User: How can a binder grip a site that mixes a small greasy patch with many charged side chains? The target is small ribosomal subunit protein eS24 from a Candidatus Bathyarchaeota archaeon.

Target sequence: MSERKFELNIVSDQPNPAVGRREICFEVHHEQSSTPTRLEVKEKLAAKLNADPSTLIIEKMVTKVNSWKTVGTAYLYDSAERAKLFTPKHILRKEFPEEAKAEEKAGEGEAEKAEKGGEEG

Starting design, a minibinder: HRMRRMMIKMIEMMINMIFQMVERILRMVMRLKRMKKRLRRMLKRLKKEGKKKKARMTRMMIMMVRKMLKYLKRRAQYLNHQNQFLQDLRDALQ

Structure prediction before any mutation:
Amino acid sequence: MSERKFELNIVSDQPNPAVGRREICFEVHHEQSSTPTRLEVKEKLAAKLNADPSTLIIEKMVTKVNSWKTVGTAYLYDSAERAKLFTPKHILRKEFPEEAKAEEKAGEGEAEKAEKGGEEG
Amino acid sequence: HRMRRMMIKMIEMMINMIFQMVERILRMVMRLKRMKKRLRRMLKRLKKEGKKKKARMTRMMIMMVRKMLKYLKRRAQYLNHQNQFLQDLRDALQ
Repeated sequence: MSERKFELNIVSDQPNPAVGRREICFEVHHEQSSTPTRLEVKEKLAAKLNADPSTLIIEKMVTKVNSWKTVGTAYLYDSAERAKLFTPKHILRKEFPEEAKAEEKAGEGEAEKAEKGGEEG
Repeated sequence: HRMRRMMIKMIEMMINMIFQMVERILRMVMRLKRMKKRLRRMLKRLKKEGKKKKARMTRMMIMMVRKMLKYLKRRAQYLNHQNQFLQDLRDALQ
């Protein structure tokens, strides 16, 4: 996918058993290079954590001003369903775009047909 | 010292209660998702058979399930916020 070279370091890894996730703070060092994409970071972070990408959600990434350093937070859930339960919709669209599109399409048809059904009474 | 230890124990108990509530929500979500899938298959069949009244009722049932799923997600988000507050409080007491 990407030819970019960057270093990924895990700063902290804290369990959150009530929610069923690990909360991970990480740093990306991309000297003389643009900020890596969310996908590039997710792939490398998942590999480093030996984790299924479907259970890993990048919460945020912020590039420090005038630096080649990006700091971020990620959540590694016990299951993909837990990930989907706790992740806001706008992030889920970025992480799982095909599923989001399919659900939106199905929901539109169901809402319209339910409303029309009342008239045939 | 004694009061602080008691407060920490109470906080840990509340965090465990949140864990139990989240487990229950997840089980309900999984059951509702399976029900939604089954209802969508039924709707597809009823449309092919031209059974408009039953199809309309099935669409309404799907919409009810979707509303219940949305409610459960909002409840899970609330529990996550409460969990974060409790963890921060526990850490401050240590």

Advisor: It has to cover the nonpolar groups while giving nearby charges partners or access to water. All structures and binding outcomes here are computed, not measured. The starting binder lays two helices against the target, covering target Leu85 and Phe86 and forming salt bridges with target Glu81, Arg82, Glu103 and Glu110. Each variant is compared with the reference, the best design so far.

User: What does F19K+R59Y do to the binder?

Advisor: It gives a predicted gain and becomes the reference. Binder Lys19 lies against target Ala18, as phenylalanine did. Binder Arg59 met only target Glu110, whereas Tyr59 also covers target Ala111 and Ala114, plausibly because a flat ring suits these small side chains. Binder Asn80 also gains a hydrogen bond to target Arg21. Neither mutation can take sole credit.

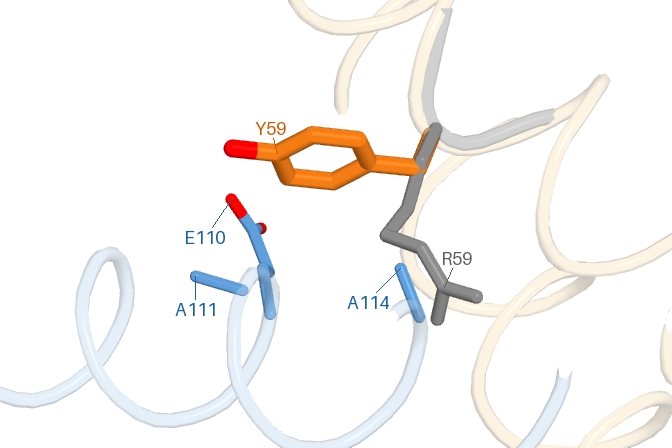
R59Y beside target Glu110, Ala111 and Ala114, with the old side chain gray, the new one orange and target residues blue. Dashes in these pictures mark polar contacts in a single prediction; the description keeps to bonds found in a majority of the models.

User: How about K36R+R66N?

Advisor: The pair is predicted to be neutral, so the reference stays. Binder Arg36 keeps the lysine's salt bridge to target Glu103. The shorter, uncharged Asn66 gives up the arginine's bridges to target Glu103 and Glu110, perhaps tolerably because other binder cations serve these acids.

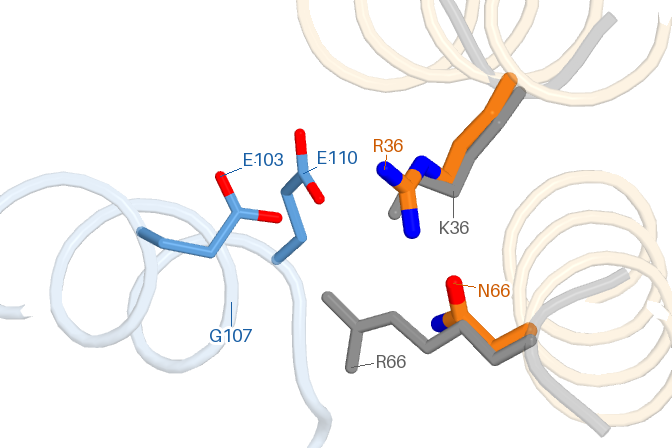
K36R+R66N near target Glu103, Gly107 and Glu110.

User: And K19F+K44D?

Advisor: This ranks far worse. Restored binder Phe19 still touches target Ala18, and position 44 has no steady contact before or after. Binder Asn80 loses its hydrogen bond to target Arg21. Reduced positive charge may matter, but the contacts hardly explain so large a drop.

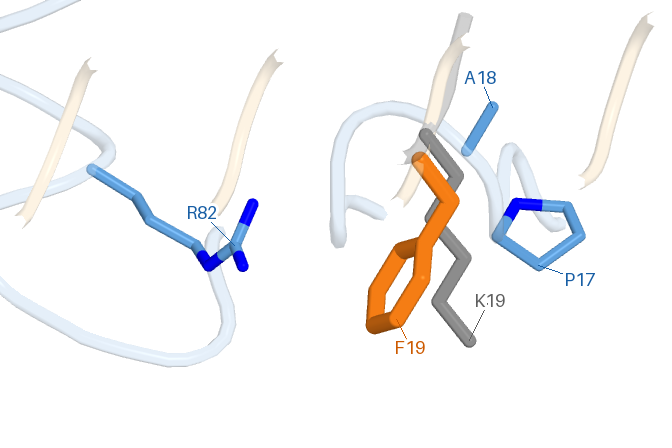
K19F near target Pro17, Ala18 and Arg82.

User: What happens with K73W+N83I?

Advisor: A large loss is predicted, and the binder can no longer be placed reliably. Binder Lys73 hydrogen-bonded to the backbone of target Lys84 and Thr87, and binder Asn83 to target Asn16. Bulky tryptophan is probably a poor substitute for that flexible amine, and isoleucine's side chain cannot hydrogen-bond.

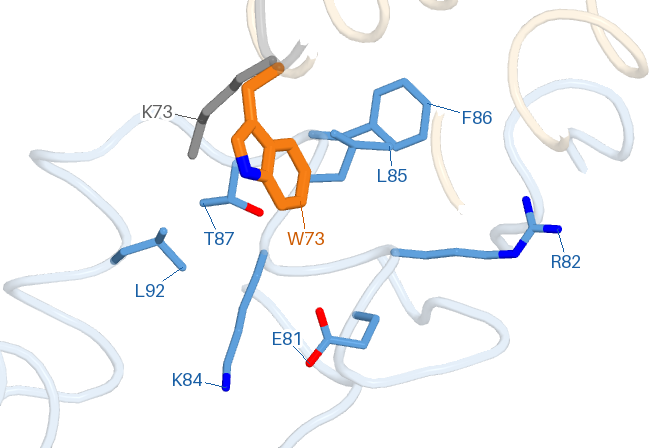
K73W overlaid on the earlier pose, near target Lys84, Leu85 and Thr87.

User: What about R40Q+K44P?

Advisor: The ranking is essentially unchanged. Binder Gln40 trades the arginine's salt bridges with target Glu103 and Glu110 for a hydrogen bond to the latter, so a neutral polar group seems adequate. Binder Pro44 newly touches target Lys113, although proline usually strains helices.

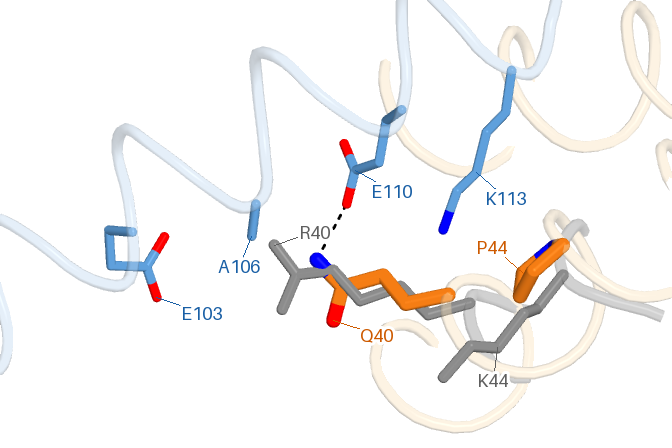
R40Q+K44P near target Glu103, Glu110 and Lys113.

User: How does K47A+Q84T fare?

Advisor: It is predicted to stabilize the complex and becomes the reference. Binder Lys47 hydrogen-bonded to the backbone of target Lys113 and touched target Ala114. Ala47 still rests against that target lysine and makes a backbone-to-backbone hydrogen bond with target Gly118. Binder Leu43 and Lys44 now meet target Lys113 too, suggesting a closer fit. Binder position 84 has no steady contact either way, though an indirect contribution is possible.

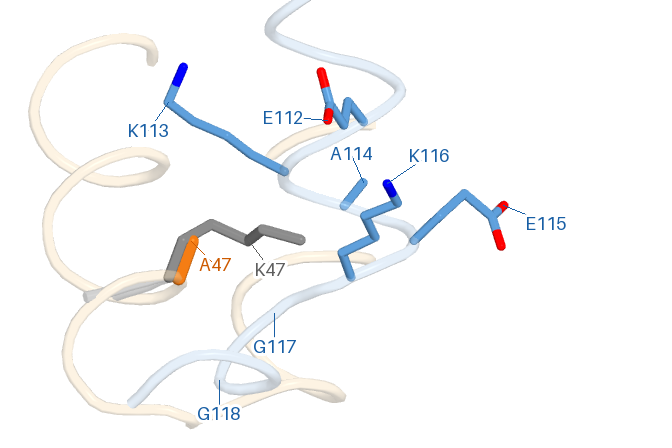
K47A near target Lys113, Ala114 and Gly118.

User: What does A47K+Y59R do?

Advisor: The predicted effect is negligible, and both mutations are set aside. Restored binder Lys47 only grazes target Gly109, Arg59 touches just target Glu110, and binder Leu43 and Lys44 lose their packing. The contacts do not explain the tie, which cautions against crediting binder Ala47 or Tyr59 for the earlier gains.

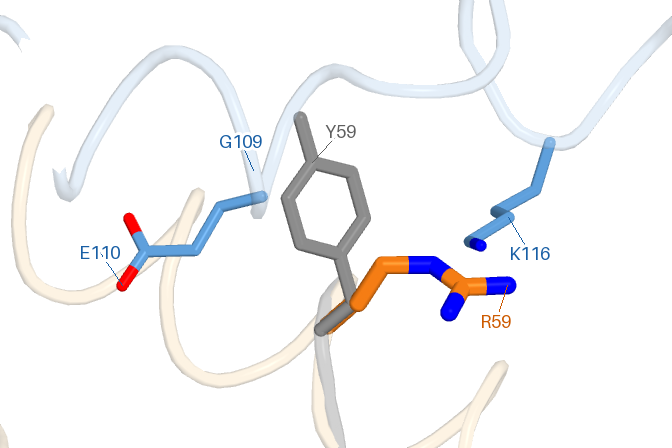
Y59R near target Gly109, Glu110 and Lys116, with the old binder overlaid on the new pose.

User: And Y59K+K73R?

Advisor: That is predicted to be deleterious. Binder Lys59 keeps none of the tyrosine's packing, and binder Arg40 and Leu43 lose contacts on the acidic helix. Binder Arg73 retains the backbone hydrogen bonds but shifts from target Leu85 to Lys89, bringing like charges together. Either change could be responsible.

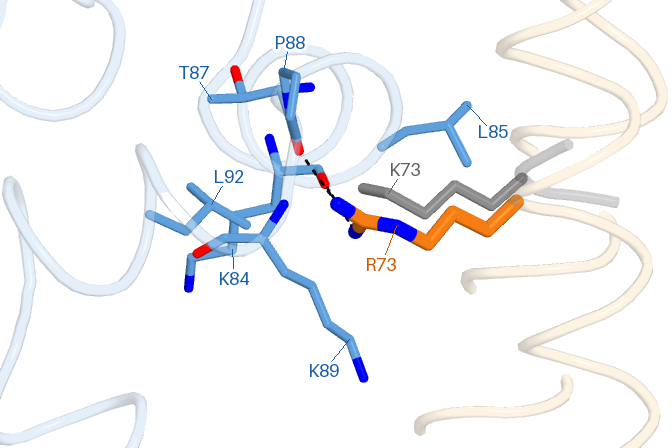
K73R near target Lys84, Leu85, Thr87 and Lys89.

User: What comes of V29I+R56K?

Advisor: It ranks much worse, with no dependable pose. Binder Val29 only brushed target Leu85, and binder Arg56 target Ala114 and Glu115. Such light contacts leave the effect of these conservative swaps unexplained.

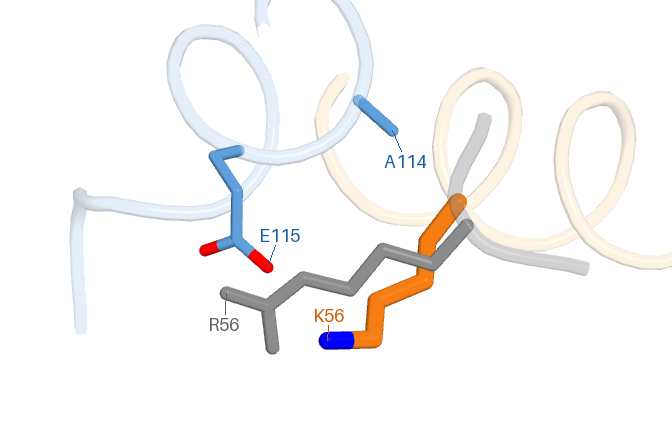
R56K near target Ala114 and Glu115.

User: How about A55Q+N80V?

Advisor: The predicted effect is negative. Binder Gln55 reaches the backbone of target Gly117, where alanine merely skimmed nearby residues. Binder Val80 keeps contact with target Phe86 and adds target Val19, but cannot make the asparagine's hydrogen bond to target Arg21. Extra nonpolar contact may not repay that polar loss.

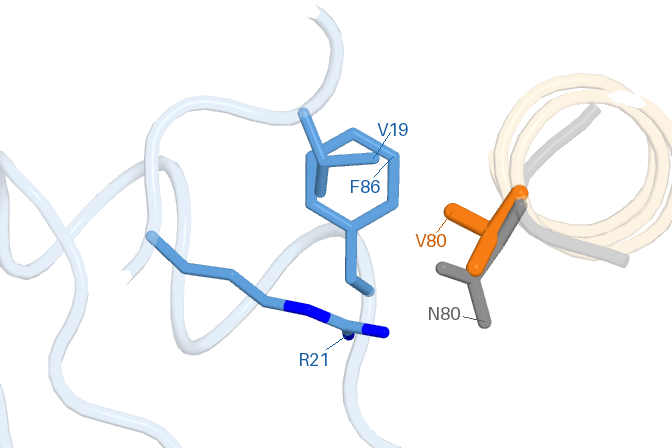
N80V near target Val19, Arg21 and Phe86.

User: What about G50Y+K52Q?

Advisor: This is predicted to destabilize the complex greatly, leaving the pose uncertain. Binder Gly50, in the loop between the helices, and Lys52 only grazed the region around target Gly117. Tyrosine may hinder a turn that glycine allows, while glutamine removes a positive charge near target Glu115.

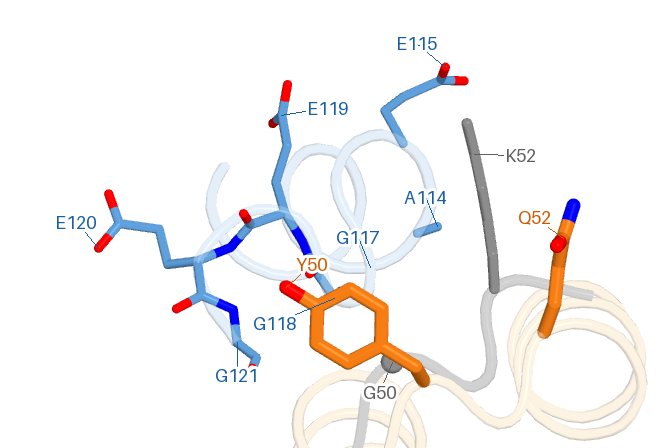
G50Y+K52Q overlaid on the earlier pose, near target Glu115, Gly117 and Gly118.

User: And K44Q+K48Q?

Advisor: These rank level with the reference. Binder Gln44 lies against target Lys113 as lysine did, and Gln48 loses only a faint touch on target Gly121. Neither positive charge appears essential.

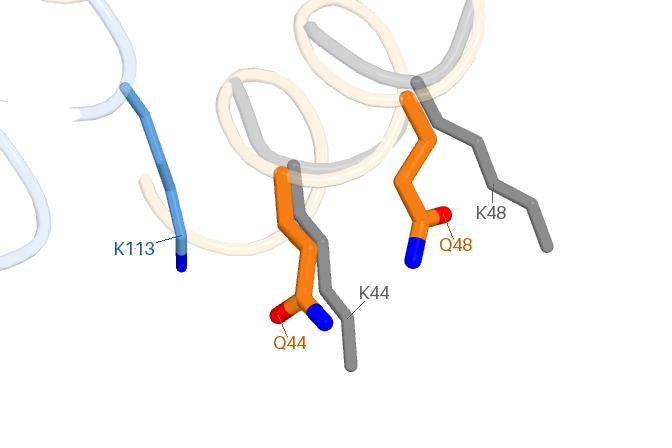
K44Q+K48Q near target Lys113.

User: What does A47S+A55R do?

Advisor: It is predicted to be neutral and is not adopted. Binder Ser47 stays against target Lys113 but loses the backbone bond to target Gly118. Binder Arg55, reaching further than alanine, hydrogen-bonds to the backbone of target Lys113 and Gly117. The changes may offset each other.

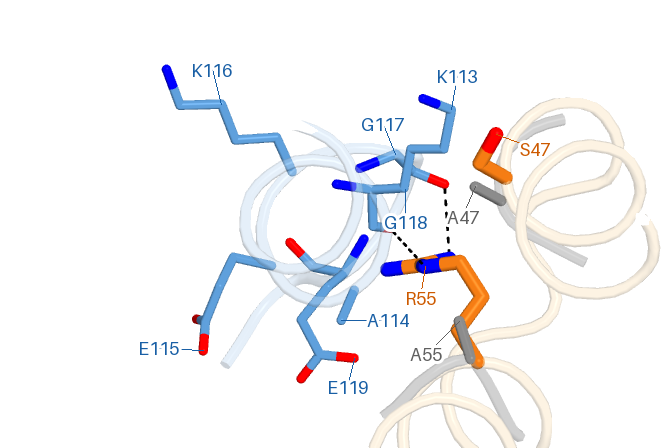
A47S+A55R near target Lys113, Gly117 and Gly118.

User: How does R40A+A47D fare?

Advisor: It brings a predicted loss. Binder Ala40 abandons target Glu103 and Glu110, and Asp47 leaves target Lys113 and Gly118. Binder Lys36 loses its salt bridge too, although Tyr59 gains contacts. Unlike glutamine, alanine offers the acids no polar partner, and aspartate may be unwelcome near this glutamate-rich stretch.

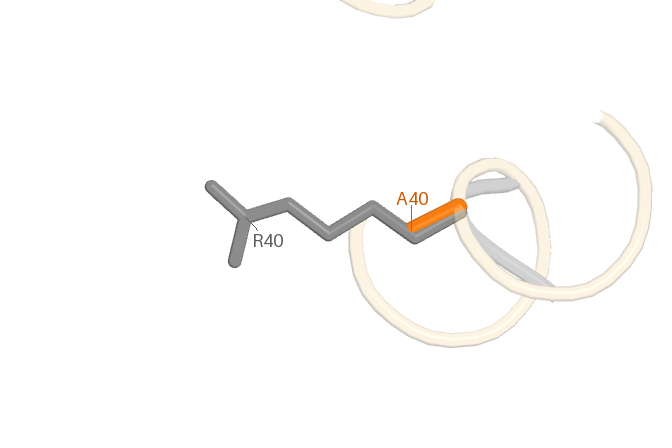
R40A, with the old binder overlaid on the new pose and no target residue close enough to draw.

User: What happens with R56E+A76L?

Advisor: The predicted effect is strongly negative. Binder Glu56 loses the arginine's light contact with target Ala114 and Glu115, perhaps through repulsion. Binder Leu76 touches target Leu85 and Phe86, as alanine did, but binder Ile25 and Leu26 lose their neighboring contacts, and Lys36 its salt bridge. The larger side chain may wedge the surfaces apart.

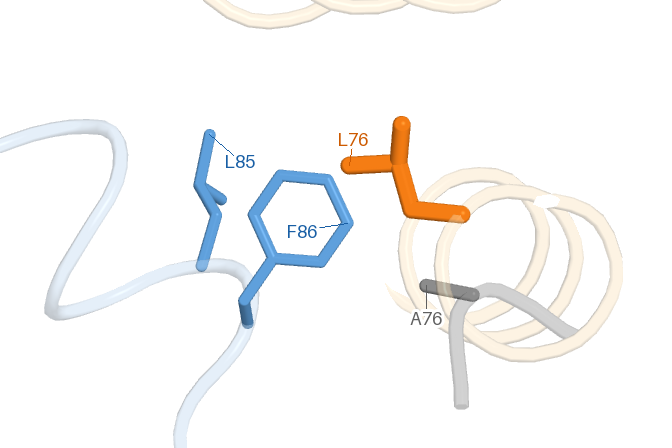
A76L against target Leu85 and Phe86.

User: And K19D+K52N?

Advisor: It ranks far worse and yields no trustworthy pose. Binder Lys19 lay against target Pro17 and Ala18, and binder Lys52 lightly touched target Glu115 and its neighbors. Both replacements are shorter and make the binder less positive, but their effects cannot be separated.

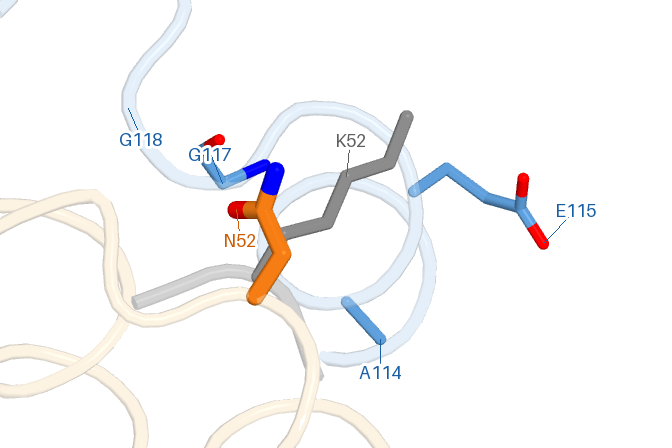
K52N overlaid on the earlier pose, near target Ala114, Glu115 and Gly117.

User: Which design is best overall, and what does this target want?

Advisor: The best carries F19K+K47A+R59Y+Q84T, ranks better than the start and has a confidently predicted interface.

Final design: HRMRRMMIKMIEMMINMIKQMVERILRMVMRLKRMKKRLRRMLKRLAKEGKKKKARMTYMMIMMVRKMLKYLKRRAQYLNHQNTFLQDLRDALQ

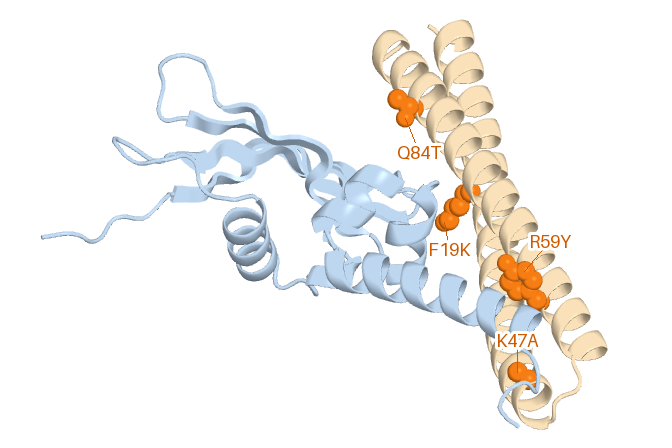
The final complex, with the target pale blue, the binder pale orange and the changed side chains as orange spheres.

The predictions favor covering target Leu85 and Phe86 with nonpolar binder Val22, Ile25 and a small Ala76. Around them, binder Lys73, Asn80 and Asn83 supply hydrogen bonds, while Glu23 and Lys33 pair with target Arg82 and Glu81. Target Glu103 and Glu110 suit cationic or polar partners at binder positions 36, 40 and 66, though not every salt bridge seems necessary. Binder Leu43, Ala47 and Tyr59 pack along that same helix, with some room for alternatives.

The predictions also favor keeping binder Lys19, Gly50, Lys52 and Arg56, and avoiding new acids, bulk at position 76 and nonpolar replacements for the hydrogen-bonding residues. Because every mutation came with a partner, these preferences remain inferences.